Side-chain swaps in a nanobody against a mycobacterial DUF4242 protein

The target was a DUF4242 domain-containing protein from Mycolicibacterium brumae. Its site comprised helical surfaces and adjoining loops, with nonpolar side chains and accessible backbone flanked by charged residues. All structures and binding outcomes here came from computation, and none was measured experimentally.

Target sequence: MTATSYFLVEWYGPELLDRPLDEAVAILDGAASRGTDPVRLMMAVSAPADEVIYGVFAAESGAAVRRVCLSAGCPPDRMVNDIDARVVGAPC

Starting nanobody sequence: DVQLVESGGGLVQPGGSLRLSCAASGRTSGLPVMGWFRQAPGKAREFVVAISRGGDTLDAVSLEGRFTISRDNAKNTVYLQINSLRPEDTAVYYCASYGYLVSGGVFSPEAPSYWGQGTLVTVSS

Backbone model:
Amino acid sequence: MTATSYFLVEWYGPELLDRPLDEAVAILDGAASRGTDPVRLMMAVSAPADEVIYGVFAAESGAAVRRVCLSAGCPPDRMVNDIDARVVGAPC
Amino acid sequence: DVQLVESGGGLVQPGGSLRLSCAASGRTSGLPVMGWFRQAPGKAREFVVAISRGGDTLDAVSLEGRFTISRDNAKNTVYLQINSLRPEDTAVYYCASYGYLVSGGVFSPEAPSYWGQGTLVTVSS
Repeated sequence: MTATSYFLVEWYGPELLDRPLDEAVAILDGAASRGTDPVRLMMAVSAPADEVIYGVFAAESGAAVRRVCLSAGCPPDRMVNDIDARVVGAPC
Repeated sequence: DVQLVESGGGLVQPGGSLRLSCAASGRTSGLPVMGWFRQAPGKAREFVVAISRGGDTLDAVSLEGRFTISRDNAKNTVYLQINSLRPEDTAVYYCASYGYLVSGGVFSPEAPSYWGQGTLVTVSS
């Protein structure tokens, strides 16, 4: 039985950075829902000053994350496997 | 803009092999995903396989691993190796490229941004 892990994806494309973050989130979330792999997008962060978008995914493998991203037309430029993360506090 | 030119189609016997090529030119820096579709006579254009710039691939499960895509980023060219050809593989094969973020997914024939003119593969005894 494969445990769920977290993965950090980075995208550097300038065309991607020109798109609204909500659009990217909707497309990636749709790709994850259409796929057969249990992949969920947990968080997306746009850092336009650094010309990068980040995505945190929950999945059973990095290969599953790569397939979802490829099916959405935005294959990862970099991926970090098995990251650890904490959400601190809820927005008011 | 992007131009895609396929080559390598032809007449082959069942069980044979072909290698198709697709050379991309123009604004090629924005090609995160390229792939192949095919259209048999009287049928809808269907997804065959896609490849990312980094080499990740997706293929249609029904093709049973007989189709292998590869990519040479220095030449902006993708290749499709078709093995163990069957008469039902007879189709026009189209090269496709996608922009970033594809809302219906790369499998849809409406998804690609650019298409080649197609190359005919005929499998016949």

Residues are numbered sequentially along each chain, not by an antibody scheme. The binder's CDR3 loop initially lay against target L16, I27 and C74 and formed backbone hydrogen bonds with target R19, S71, A72 and G73. CDR1 and CDR2 covered target R66, R67, L70 and P75. Each variant was compared with the baseline, the best design up to that point. Swapped residues always belong to the binder.

G99->S + V106->W changed CDR3, where G99 grazed target G73 and V106 rested on target S71, bonding backbone to backbone. With these swaps, predicted affinity fell sharply. W106 lay against target L70, G73 and P75 and hydrogen-bonded to the L70 backbone, while S99 made no lasting contact. Binder V33 lost target L70 and G73, suggesting that the indole displaced existing packing.

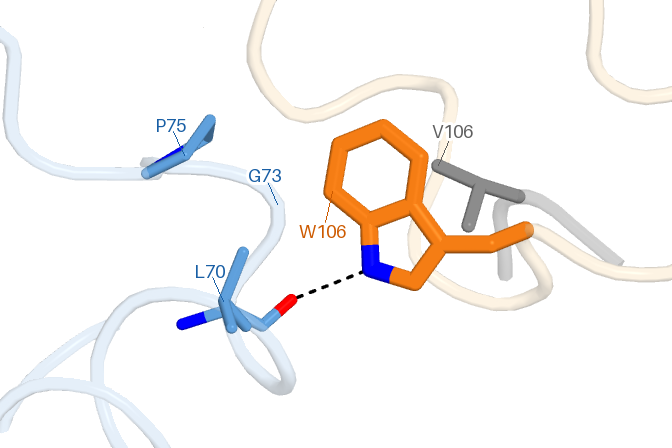
V106->W beside target L70, G73 and P75, with the old binder laid onto the new pose, the old side chain gray, the new one orange and target residues blue. In every panel, a dashed line is a polar contact in that particular model; only those that persist from model to model count as bonds in the text.

L58->F + Y100->W replaced a CDR2 leucine touching target R67, L70 and S71 and a CDR3 tyrosine touching target E15 and L16. What the pair did to modelled binding was weaken it. W100 added target W11 and C74, but F58 retained only L70, and binder D56 lost target R66. The gains apparently did not offset a loosened CDR2.

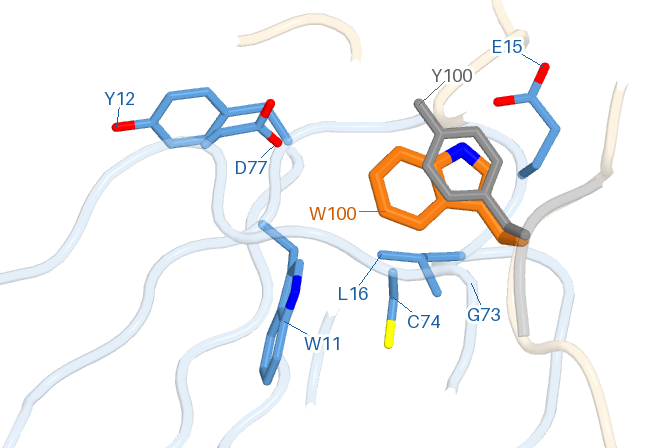
Y100->W near target W11, E15, L16 and C74.

L101->S + V106->L altered the contact of V106 with target S71 and replaced a leucine nestled among target L16, R19, A24, I27 and C74. Compared with the baseline, the variant was predicted to reduce affinity greatly. No reliable bound arrangement emerged. A small polar serine would probably leave this largely nonpolar pocket unfilled, although L106 may have contributed.

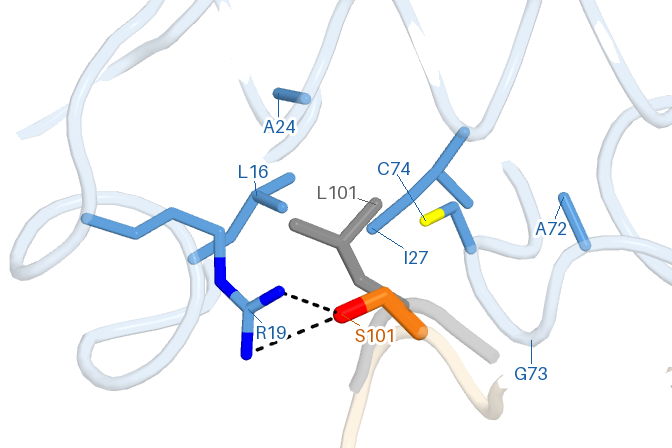
L101->S amid target L16, R19, A24, I27 and C74.

V33->I + D56->Y enlarged the CDR1 residue on target L70, G73 and P75 and the CDR2 residue against target R66. Predicted affinity afterward stood below that of the baseline. Both new residues kept the same partners, though binder F107 left target S71. Removing a negative charge beside an arginine was a plausible cost.

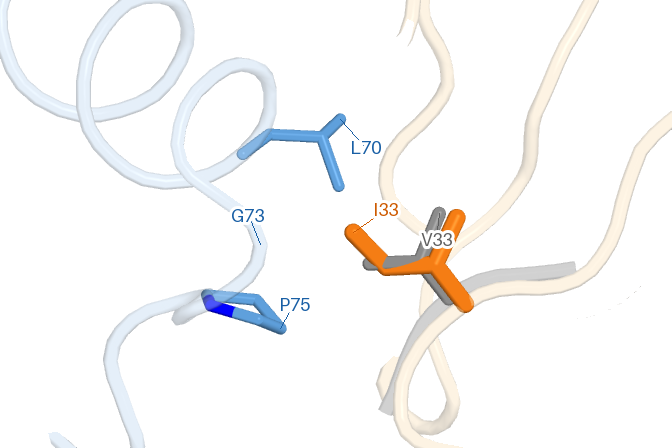
V33->I against target L70, G73 and P75.

S103->L + G104->I put bulky side chains where serine had touched target I27 and glycine had brushed target R34. With them, computed affinity dropped steeply, and the binder could not be placed with confidence. The loop may have lacked room, or needed the backbone freedom of glycine.

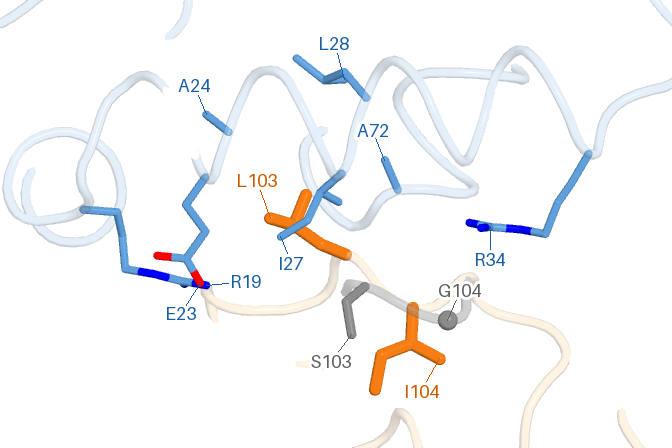
S103->L + G104->I near target I27 and R34, with the variant laid onto the earlier design's pose.

T57->L + L101->Y combined a position only skimming target L70 with the pocket leucine. The expected effect on binding was to weaken it severely. No dependable pose was obtained, so contacts could not show which swap was responsible.

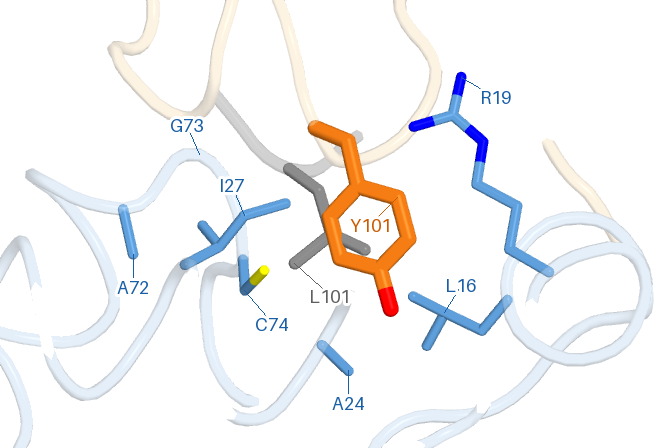
L101->Y among target L16, R19, A24, I27 and C74.

L101->Y + G105->A paired the same pocket swap with a methyl group at a glycine lightly touching target R34 and S71. Relative to the baseline, this was predicted to reduce affinity. Y101 occupied the pocket and hydrogen-bonded to the target L16 backbone, while A105 stayed peripheral. However, the backbone bonds from binder 101 to target G73 and binder Y100 to target R19 disappeared, suggesting that the ring pushed the loop out of position.

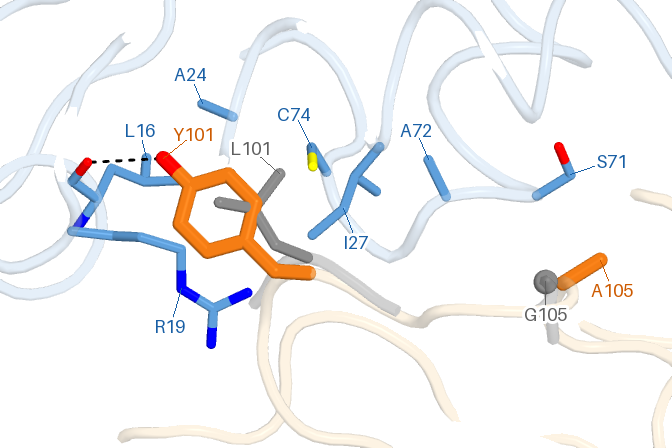
L101->Y + G105->A with target L16, R19, I27, S71 and C74.

L58->R + G99->R introduced positive charges at the leucine on target R67, L70 and S71 and the glycine near target G73. Modelled affinity then stood far below the baseline's. R99 formed a salt bridge with target E15, which binder Y100 no longer touched. R58 hydrogen-bonded to the target R67 backbone but lost S71, and its charge may have been unfavorable beside the target's arginines.

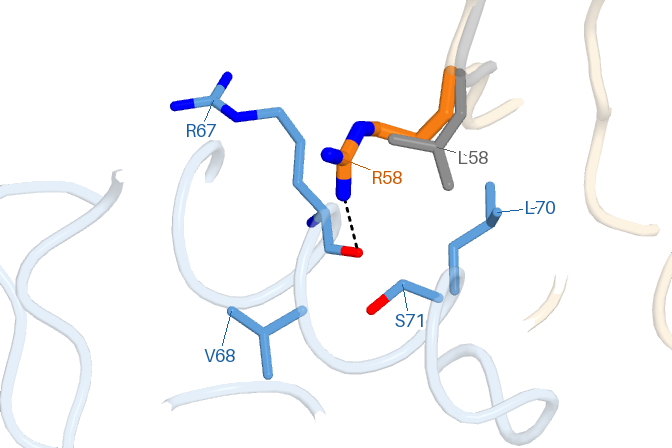
L58->R beside target R67, L70 and S71.

V33->A + G99->A trimmed the valine on target L70, G73 and P75 and slightly enlarged the glycine near G73. With this pair, predicted affinity fell a long way, and the binding geometry was uncertain. Loss of the valine's nonpolar contact was a reasonable, though unisolated, explanation.

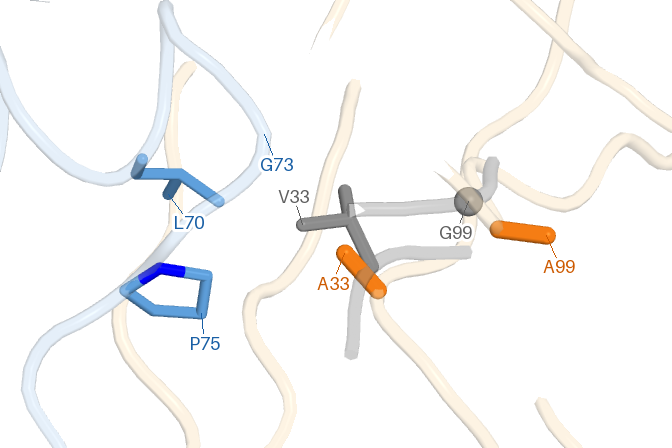
V33->A + G99->A near target L70, G73 and P75, with the variant laid onto the earlier design's pose.

G30->P + G105->F replaced glycines at the margins, the former near target E15 and the latter near target R34 and S71. What this did to computed binding was weaken it. F105 reached target G30, A31 and R34, but P30 had no persistent partner and binder F107 lost target S71. Giving up glycine flexibility may have cost more than the ring gained.

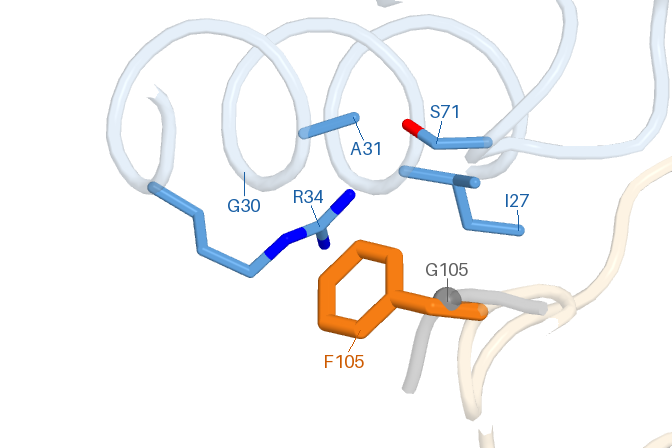
G105->F alongside target G30, A31 and R34.

D56->N + L101->F neutralized the aspartate against target R66 and made the pocket leucine aromatic. The variant was predicted to reduce affinity relative to the baseline. F101 extended to target W11, L28 and I53 and kept its backbone bond to target G73, but N56 scarcely reached R66, and binder V102 and F107 lost packing on target A72 and S71. Deeper pocket filling apparently failed to compensate.

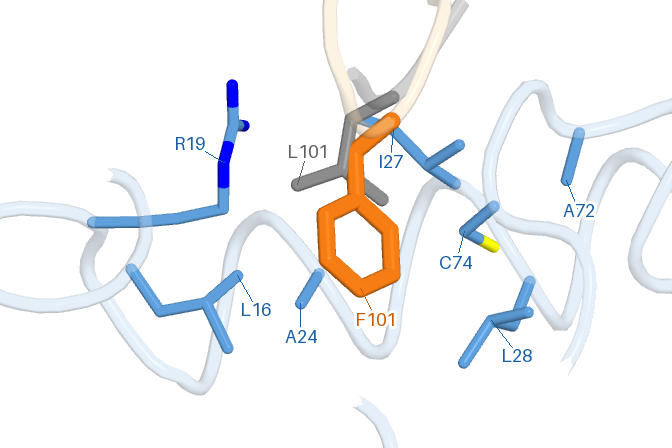
L101->F among target L16, A24, I27, L28 and C74.

G30->N + S103->P changed the glycine grazing target E15 and the serine on target I27. Predicted affinity after these swaps stood above that of the baseline, and both were carried forward. N30 packed against and hydrogen-bonded to E15, P103 stayed on I27, and the backbone of binder G104 gained a hydrogen bond to target R34. The amide suited the carboxylate and proline may have steadied CDR3, but their contributions were not separated.

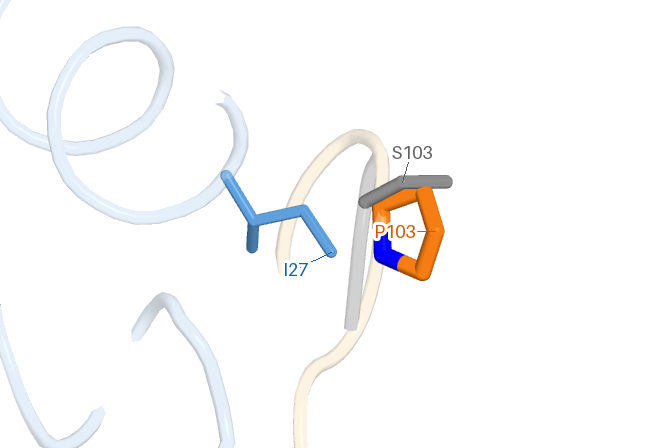
S103->P against target I27.

I51->L + Y100->F altered a residue hardly in contact with target L70 and removed the hydroxyl from the tyrosine, now on target E15, L16 and C74. With both swaps, modelled affinity stayed about where it was, and neither was kept. L51 remained marginal. F100 exchanged E15 for target W11 and preserved the backbone bond to target R19, suggesting that the hydroxyl was dispensable.

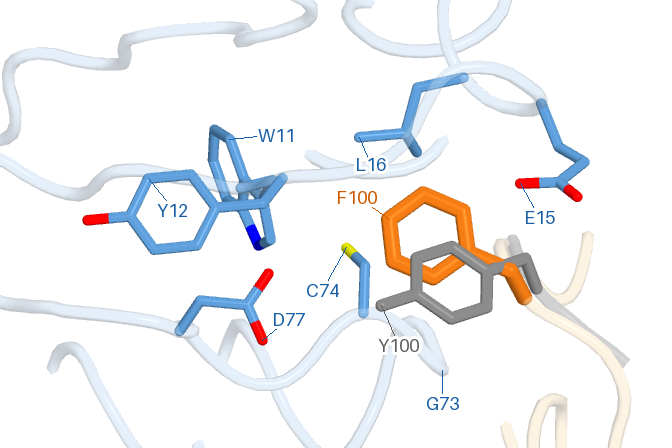
Y100->F near target W11, E15, L16 and C74.

G99->A + V102->N involved the glycine near target G73 and a valine lying on target A72 and G73. Their predicted effect was to weaken binding. A99 remained marginal, whereas N102 kept the backbone bond to A72 but lost the packing. The bond from binder G104 to target R34 also vanished. A polar amide probably covered this patch less well than valine.

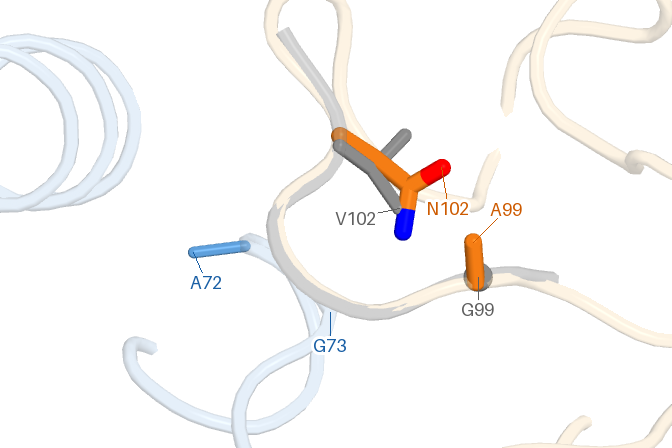
V102->N + G99->A beside target A72 and G73.

G99->I + F107->T enlarged the same glycine and shrank the phenylalanine resting on target S71. Compared with the baseline, the pair was predicted to enhance affinity, and it joined N30 and P103 in the new baseline. I99 still only grazed target G73, and T107 made no sustained contact. Binder Y100 traded target E15 for G13, binder L101 gained target E23, and binder V33 lost target G73. These shifts did not clearly explain the gain, which may have reflected loop shape.

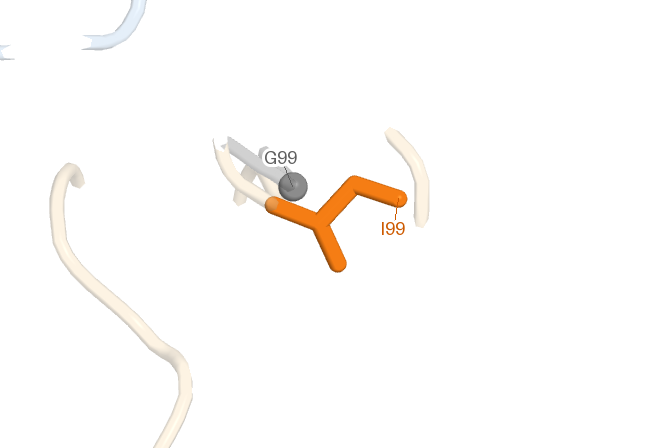
G99->I, with no target residue close enough to be drawn.

S108->D + S113->A changed CDR3 serines that had no regular contact with the target. Expected affinity stood roughly level with that of the baseline, which was retained. Neither replacement engaged the target, consistent with both positions lying outside the interface.

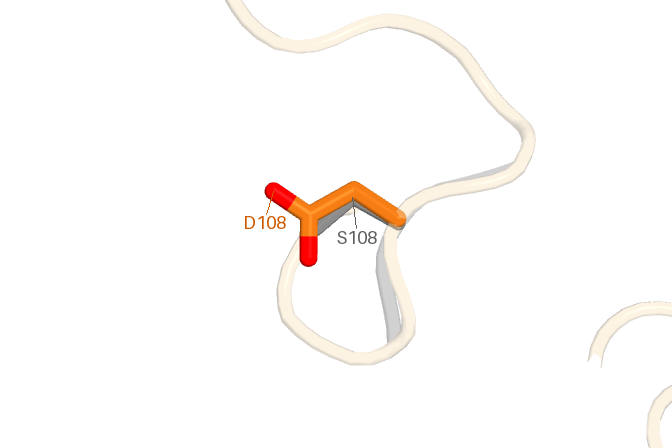
S108->D, with no target residue near enough to be shown.

L101->Y + V102->I enlarged the pocket leucine and the valine on target A72 and G73. With these swaps, predicted affinity fell. I102 kept the valine's contacts, and Y101 again hydrogen-bonded to the target L16 backbone, this time preserving the G73 bond. Binder Y100 once more lost its backbone bond to target R19, a recurrence that pointed toward Y101 as the disturbance.

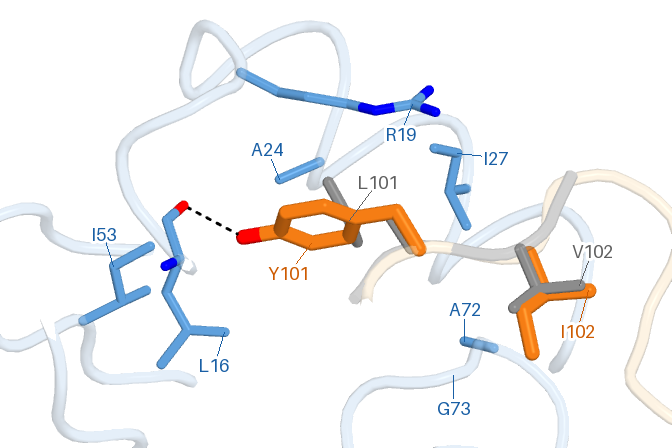
L101->Y + V102->I with target L16, R19, I27, A72 and G73.

N30->E + D56->G replaced the asparagine bonded to target E15 and the aspartate, by now salt-bridged to target R66. What they did to modelled binding was weaken it. E30 placed a negative charge next to E15, G56 lost R66, and the contacts from binder L58 to target R67 and binder G104 to target R34 disappeared. Charge repulsion and the missing salt bridge probably both contributed.

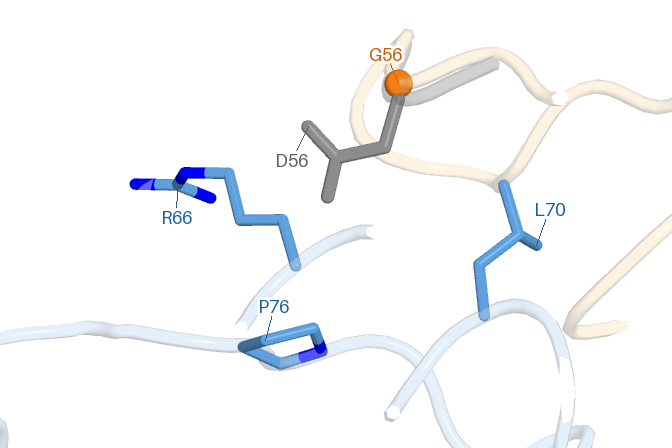
D56->G near target R66, L70 and P76.

The best design overall carried G30->N + G99->I + S103->P + F107->T. It was predicted to bind far better than the starting nanobody, with moderate confidence in the modelled interface.

Final sequence: DVQLVESGGGLVQPGGSLRLSCAASGRTSNLPVMGWFRQAPGKAREFVVAISRGGDTLDAVSLEGRFTISRDNAKNTVYLQINSLRPEDTAVYYCASYIYLVPGGVTSPEAPSYWGQGTLVTVSS

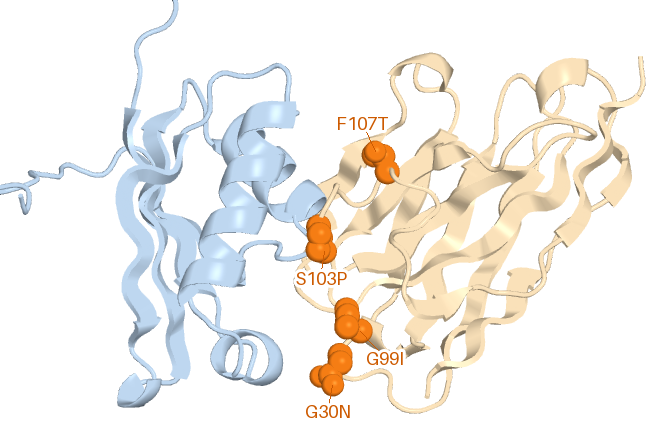
The whole final complex, with the target pale blue, the binder pale orange and side chains that differ from the start as orange spheres.

Because all swaps came in pairs, individual preferences remained inferences. The predictions favored a CDR3 that held its backbone hydrogen bonds, from binder positions 100, 101, 102, 104 and 106 to target R19, G73, A72, R34 and S71, respectively. They favored leucine at 101 in the pocket lined by target L16, A24, I27 and C74, tyrosine or phenylalanine at 100, valine at 102 and 106, proline at 103 against target I27, and glycine at 104 and 105. Isoleucine at 99 with threonine at 107 was also preferred, despite little direct contact.

Outside CDR3, the models favored valine at 33 and leucine at 58 around target L70, a neutral hydrogen-bond donor at 30 facing target E15, and an acid at 56 facing target R66. They disfavored variants with serine or aromatic rings at 101, a polar residue at 102, extra bulk at 104 to 106, like charges close together, or no acid at 56. New contacts were generally not favored when they came at the expense of existing packing or backbone bonds.